User: The site on this DUF2513 domain-containing protein from Pseudomonadaceae is mostly helical, mixing small alanines with bulky nonpolar side chains and a few charges. How does a minibinder fit such an uneven surface?

Target: MKRDWELIRELLLQIEALETGHHFYPQQVGEHSAESVSYHIHLMCQANLIECSQHHPWNGAPVSIANGLTLTGHDLLDGIREDALWEAKKAFLQARAGGITYEGLKNAPTADSMLFASRGSEEGHNGHVYN

Starting binder: NFKFPNGKTAAENQREYEARQELIEFLNLLVAYLTKLLRKYERASRKGRADKRKVRKLLRLTRLALRIAKGVDQRIARKFKRIERRLERLLQ

In silico complex, binder last:
């Protein structure tokens, strides 16, 4: 299965919306099958974007269940939540890296990283780009 | 070990230049997508279908981007300022 960053973004939103004590068991989301959703939840667990537990069915492989976002998951979602920012990041990564990766999304400009870059410019000098 | 008058090595200066250029490129893309959404919201407003909550969200992002652009590139800052003014008109 291929990574689908639109699905990951949607899952981050749905898992953020979980009430205390609730969990997200893999299920169909829009056009995405339960199997595809399960695969993506597993990847998100491995990347430490969500808190997970394992369900061990009698006659199947373990299933990762999402219990909530980690701090890292919240930070990632905040950087891609707004549609214009999300579209700009996708276009930026397509142009510079040929595709979207987790590392690319972490390193792409966010509201906070843009503010930090602006402050650095103000602190050090009223600069020119070359400086 | 050599440092320029700004207290930085050649390597540090190059990294900062590259980071600034990436930010400029990103801000130009953001102008394009904000403009696309702005035009959509302007059409909706002319049809009496304005969603002011969405307009306010876009205005907050535009104002943040404008503040950043003022520290980076005045041409981009002017583009965000025009978008800001058009969004404000949709809330009147």
């Amino acid at each position: 299965m291929k990574r689908d960053w639109e699905l990951i973004r949607e899952l981050l939103l749905q898992i953020e919306a979980l009430e205390t004590g609730h969990h997200f068991y893999p299920q169909q989301v829009g056009e995405h099958s339960a199997e595809s959703v399960s695969y993506h939840i597993h990847l998100m667990c491995q990347a430490n974007l969500i808190e997970c537990s394992q369900h061990h069915p009698w006659n199947g492989a373990p299933v990762s269940i999402a219990n909530g976002l980690t701090l890292t998951g919240h930070d990632l979602l905040d950087g891609i939540r707004e549609d214009a920012l999300w579209e700009a990041k996708k276009a930026f990564l397509q142009a510079r890296a040929g595709g979207i990766t987790y590392e690319g999304l972490k390193n792409a400009p966010t509201a906070d990283s843009m503010l930090f870059a602006s402050r650095g410019s103000e602190e050090g000098h009223n600069g020119h780009v070359y400086n | 070990n050599f440092k320029f008058p700004n207290g930085k090595t050649a390597a540090e200066n190059q990294r900062e230049y590259e980071a600034r250029q990436e930010l400029i490129e990103f801000l130009n893309l953001l102008v394009a997508y904000l403009t696309k959404l702005l035009r959509k919201y302007e059409r909706a407003s002319r049809k009496g279908r304005a969603d002011k909550r969405k307009v306010r969200k876009l205005l907050r992002l535009t104002r943040l981007a404008l503040r950043i652009a003022k520290g980076v590139d005045q041409r981009i800052a002017r583009k965000f300022k025009r978008i800001e003014r058009r969004l404000e008109r949709l809330l009147q």

Reply: We can compare each mutant with the incumbent, the best design so far. All structures and binding outcomes here are predictions from a modeled interface, not measurements.

User: Do Y17S and E25L together strengthen the binder's predicted hold? In its first helix, Tyr17 has no steady partner, while Glu25 touches target Phe92 and forms a salt bridge with Arg96.

Reply: No, predicted binding gets weaker. The mutant cannot be placed reliably, so its contacts are unknown. Leucine cannot form that salt bridge, a plausible cost, but the two replacements are not separated.

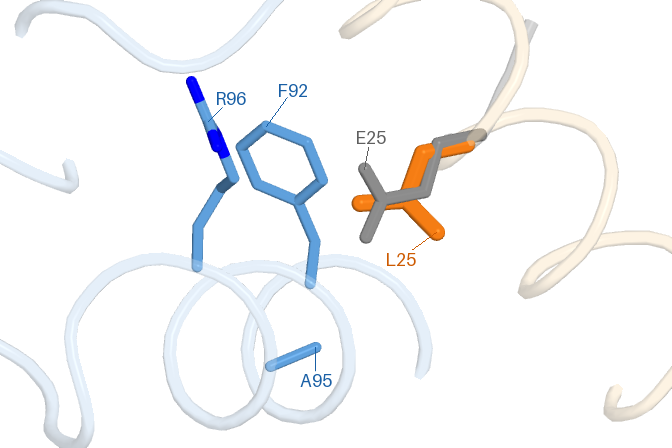
E25L near target Phe92, Ala95 and Arg96, with the old side chain gray, the new one orange and target residues blue. The close-ups each come from a single predicted structure, whose polar contacts are dashed; the text follows the consensus of the predictions, so the two can differ.

User: What does L61I do to engagement? Leu61, in the binder's second helix, rests against target Glu82.

Reply: Engagement is predicted to weaken, and no dependable arrangement emerges. Isoleucine branches closer to the backbone, which may suit this helical position less well.

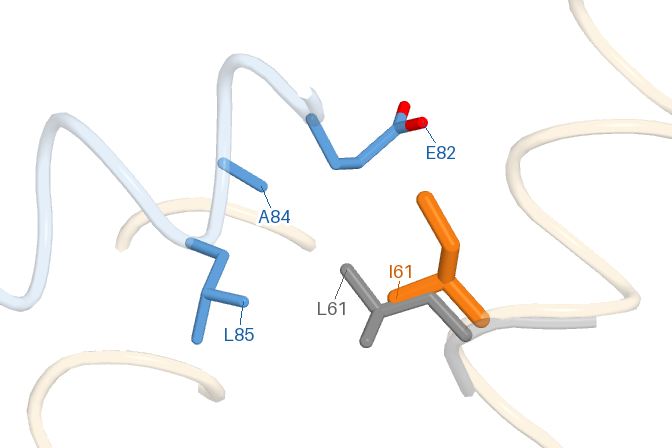
L61I overlaid on the earlier pose, near target Glu82, Ala84 and Leu85.

User: How do L30W and Y33W affect complex formation? In the binder's first helix, Leu30 meets target Ala84 and Ala88, and Tyr33 meets target Glu87, Ala88 and Ala91.

Reply: Complex formation is predicted to be disfavored, with the binder's placement uncertain. Two tryptophans may be too bulky against this alanine-rich helix, though neither can be blamed alone.

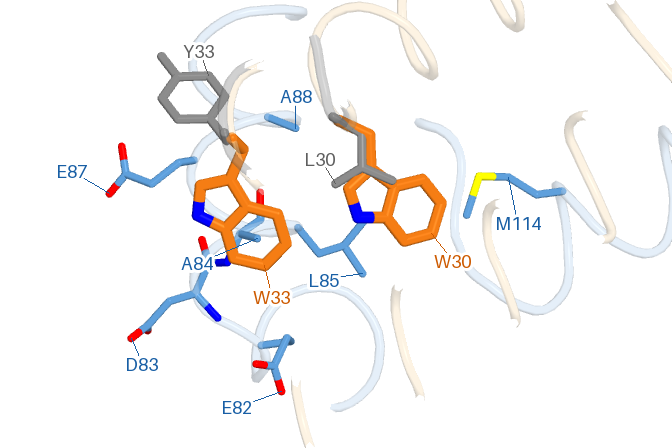
L30W and Y33W overlaid on the earlier pose, near target Ala84, Glu87 and Ala88.

User: Is the Y33A mutant modeled as a weaker or stronger partner? It removes the ring lying against target Glu87, Ala88 and Ala91.

Reply: Far stronger, the prediction says, and it becomes the incumbent. Binder Ala33 touches target Ala84, and binder Ile68 gains target Ser118. A methyl group probably lets the helices settle together better than a large ring does.

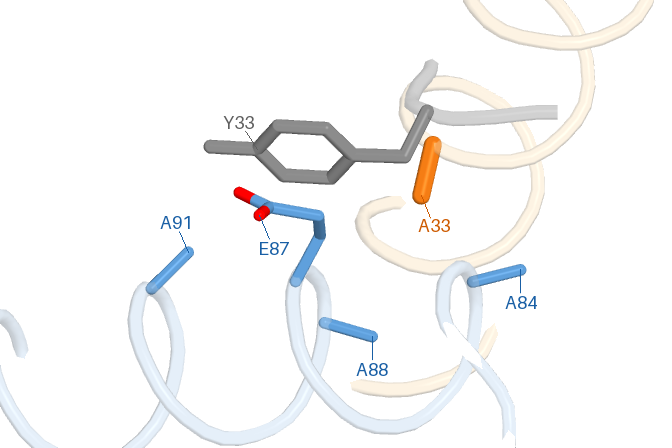
Y33A beside target Ala84, Glu87, Ala88 and Ala91.

User: With E22W, is the binder expected to become less sticky? Its first-helix Glu22 touches target Phe92 and Arg96, forming a salt bridge with the latter.

Reply: Yes, less sticky in the model. Trp22 still touches both, and binder Arg20 gains a hydrogen bond to target Ser121, but the salt bridge is gone. Arg96 may prefer an oxygen-bearing partner here.

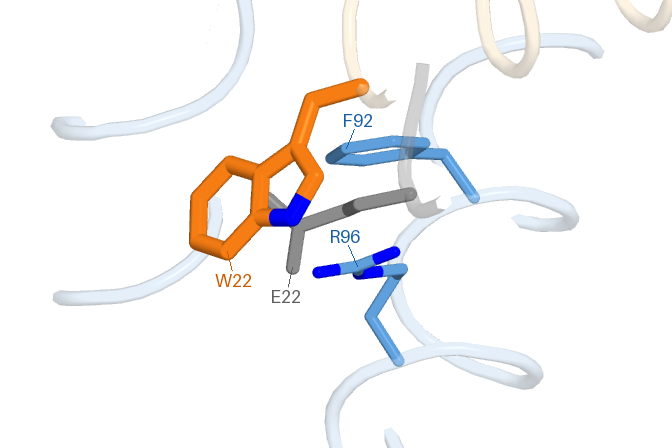
E22W beside target Phe92 and Arg96.

User: Rank I68V against the incumbent: which is predicted to bind more strongly? Ile68, in the binder's second helix, contacts target Met114, Leu115 and Ser118.

Reply: Neither; they are predicted to be about equivalent, so Ile68 stays. Valine keeps target Met114 and Ser118 but loses Leu115, suggesting that a smaller nonpolar group suffices.

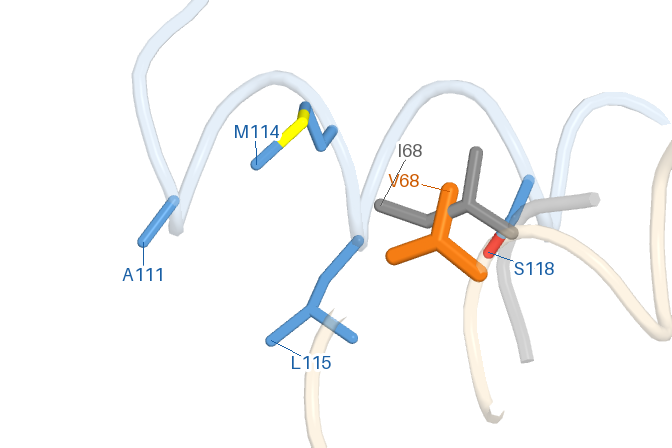
I68V beside target Ala111, Met114, Leu115 and Ser118.

User: Do E22T and V72L tighten the computed hold? Binder Glu22 contacts target Phe92 and pairs with Arg96, while Val72, in the binder's second helix, touches target Ser118.

Reply: Yes, predicted binding strengthens, and both replacements carry forward. Thr22 keeps both neighbors and trades the salt bridge for a hydrogen bond to Arg96, while Leu72 has no persistent contact. A compact hydroxyl-bearing side chain may suit the arginine, but the credit belongs to the pair.

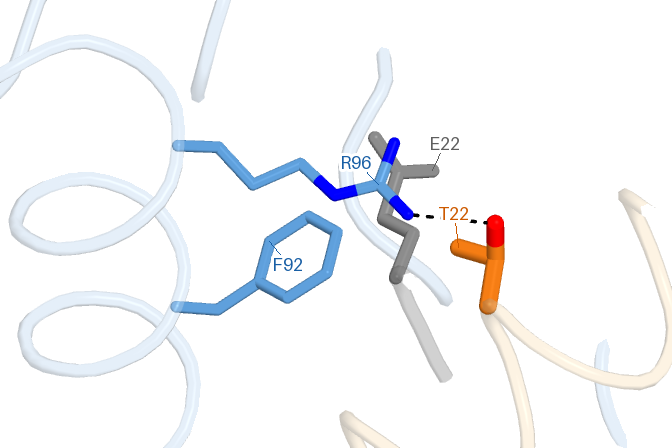
E22T beside target Phe92 and Arg96.

User: Predict the consequence of K57R for engagement. Lys57, in the binder's second helix, only grazes target Glu82.

Reply: No real change is expected, and Lys57 stays. The binder shifts position, yet arginine also just brushes Glu82. Exchanging positive side chains at such a marginal contact probably matters little.

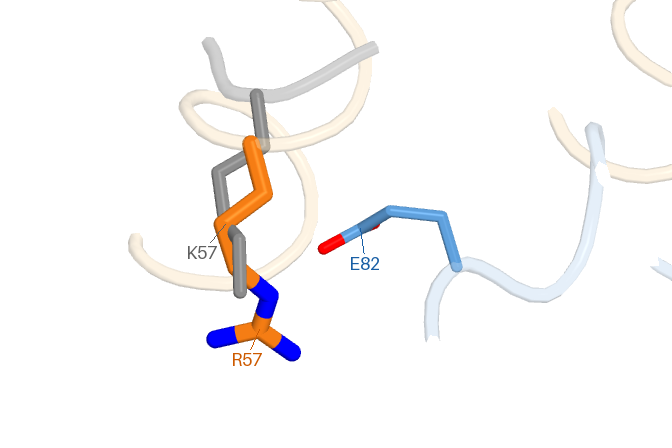
K57R beside target Glu82.

User: What is the outcome of L23A for complex formation? Leu23, in the binder's first helix, lies against target Met114.

Reply: Complex formation is predicted to be strongly favored, making this the incumbent. Ala23 still touches Met114, which binder Leu27 now reaches too. Binder Leu72 gains target Ser118, although Thr22 loses its packing against target Arg96. Trimming the side chain seems to make room for neighbors to close around the methionine.

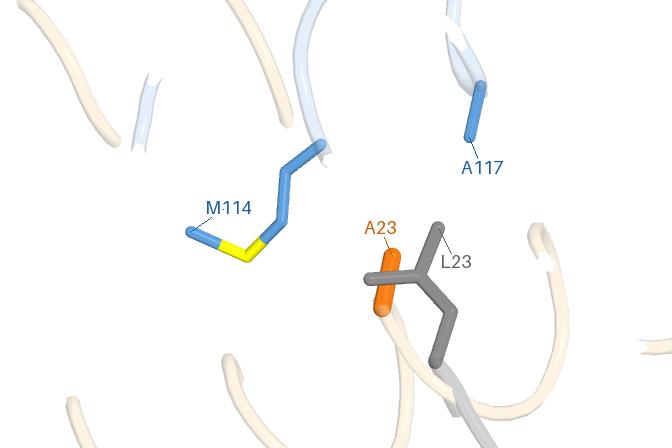
L23A beside target Met114 and Ala117.

User: Is I68S expected to make a weaker or stronger partner? Binder Ile68 now sits against target Ala111, Met114 and Leu115.

Reply: Far weaker, by prediction. Ser68 only skims Leu115, although binder Thr22 regains its packing against target Arg96. A hydroxyl is probably a poor match for this greasy patch, where it would give up water for little return.

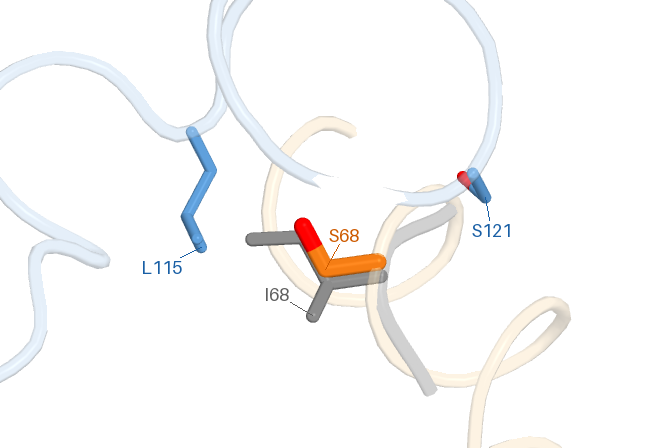
I68S near target Leu115 and Ser121, with the old binder overlaid on the new pose.

User: Is the binder predicted to be less sticky with N13H? Asn13, early in its first helix, touches Val129 in a target loop.

Reply: No, it is modeled as about equally sticky, and Asn13 stays. Histidine makes no lasting contact, so that touch on the loop probably contributes little.

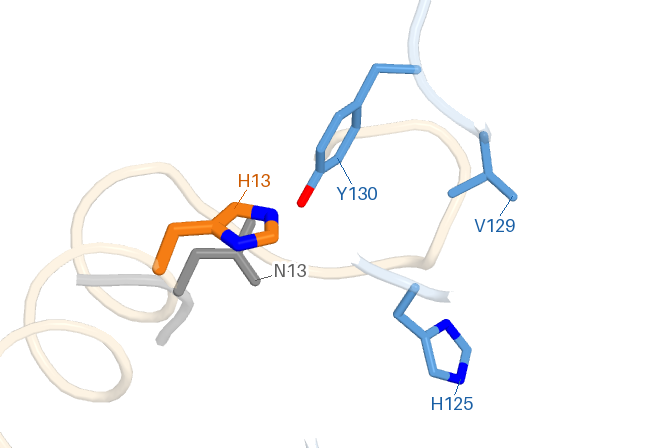
N13H near target His125, Val129 and Tyr130.

User: Which has the stronger predicted binding, R20W or the incumbent? Arg20, in the binder's first helix, rests on target Ala117 and hydrogen-bonds to its backbone.

Reply: The incumbent is predicted to bind more strongly. Trp20 makes only glancing contact with target Ala117 and Ser121, and the hydrogen bond disappears. A rigid ring probably cannot reach the backbone as the long, flexible arginine does.

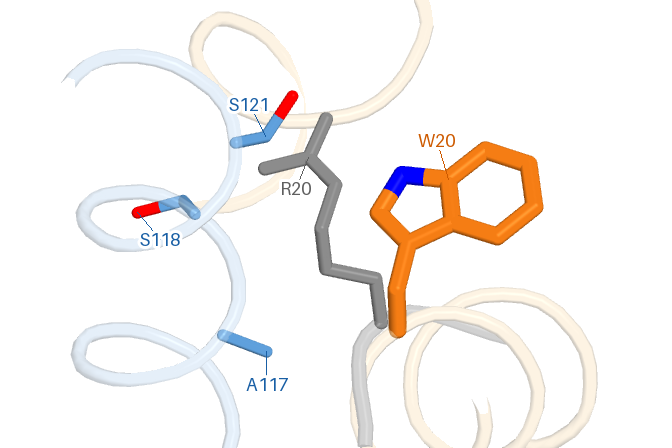
R20W beside target Ala117, Ser118 and Ser121.

User: Do A23E and I68L strengthen the modeled grip? Binder Ala23 touches target Met114, and Ile68 touches target Ala111, Met114 and Leu115.

Reply: No, computed binding gets far weaker. The binder moves, Glu23 finds no stable partner, and Leu68 keeps only Met114. Binder Phe26 loses target Met114 and Leu72 loses target Ser118, while Thr22 picks up target Pro109. A charge beside the methionine is a plausible cause, but leucine's different shape may also contribute.

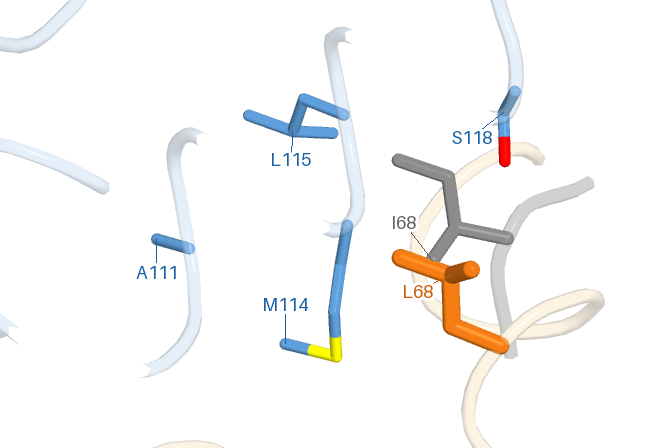
I68L beside target Ala111, Met114, Leu115 and Ser118.

User: What would L27W with G71Q mean for engagement? The binder's first-helix Leu27 contacts target Met114, and its second-helix Gly71 lightly brushes target Ser118.

Reply: Much weaker engagement is expected. Trp27 reaches target Ala111 and Met114, Gln71 grazes target Ser118 and Glu122, and binder Leu72 loses Ser118. Added bulk at either position may prop the surfaces apart.

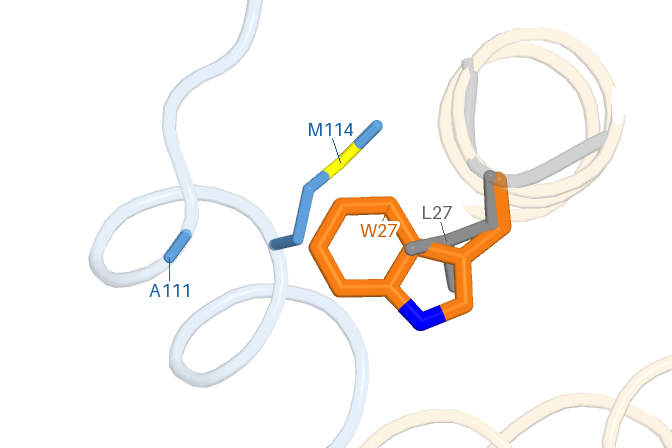
L27W beside target Ala111 and Met114.

User: Predict the effect of Q14L on complex formation. Gln14, in the binder's first helix, has no consistent target contact.

Reply: It is predicted to leave complex formation essentially unaffected, so Gln14 stays. Leucine finds no partner either, and a nonpolar group presumably offers little with nothing to bury against.

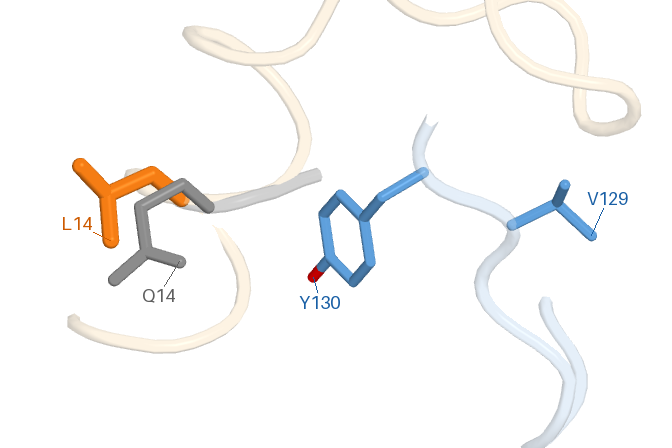
Q14L near target Val129 and Tyr130.

User: Is the I68A mutant computed to be a weaker or stronger partner? It shortens the binder side chain that meets target Ala111, Met114 and Leu115.

Reply: Apparently neither, going by the prediction, and the incumbent stands. Ala68 loses Ala111 but keeps the other two. With alanine and valine tolerated and serine costly, nonpolar character seems to matter more than size here.

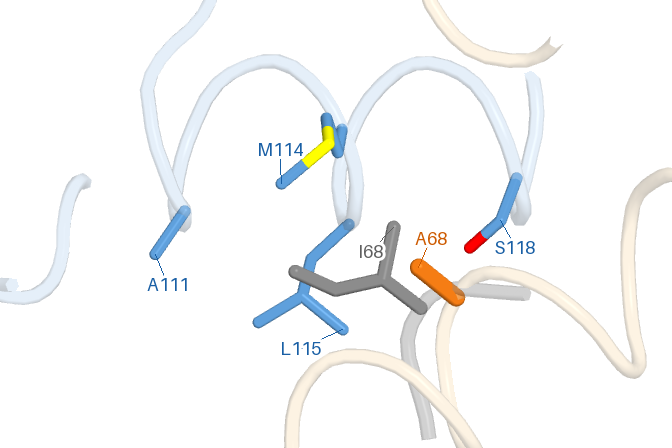
I68A beside target Ala111, Met114, Leu115 and Ser118.

User: Which design ranks best overall?

Reply: The one carrying E22T, L23A, Y33A and V72L. It is predicted to bind far better than the start, with a confidently modeled interface.

Final binder: NFKFPNGKTAAENQREYEARQTAIEFLNLLVAALTKLLRKYERASRKGRADKRKVRKLLRLTRLALRIAKGLDQRIARKFKRIERRLERLLQ

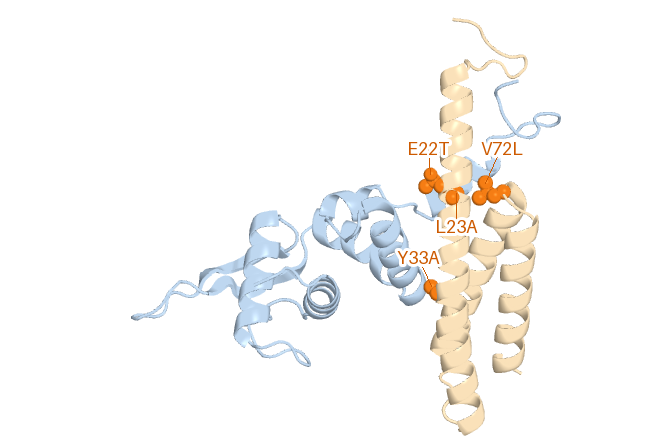
The whole final complex, with the target pale blue, the binder pale orange and the side chains changed by E22T, L23A, Y33A and V72L as orange spheres.

User: What does this target want from a binder?

Reply: The predictions favor a close-fitting nonpolar face. Binder Phe26 sits at its center, against target Leu85, Ala88, Lys89, Phe92, Pro109 and Met114, while binder Leu29, Leu30, Leu34 and Leu37 line the target's alanine-rich helix. Their roles are inferred from contacts, since none is replaced alone. The clearest gains come from alanine at binder positions 23 and 33, facing target Met114 and Ala84 respectively. Leucine suits binder positions 27 and 61, and position 68 accepts isoleucine, valine or alanine.

Around that face, the favored design keeps polar partners: binder Thr22 and Glu25 for target Arg96, and binder Arg20 for the backbone of target Ala117. The predictions argue against tryptophan at binder position 20 or 22, a large ring at 33, isoleucine at 61 and serine at 68. Less certainly, because the evidence comes from paired replacements, they also discourage a charge at 23, losing the charge at 25, and extra bulk at 27, 30 or 71.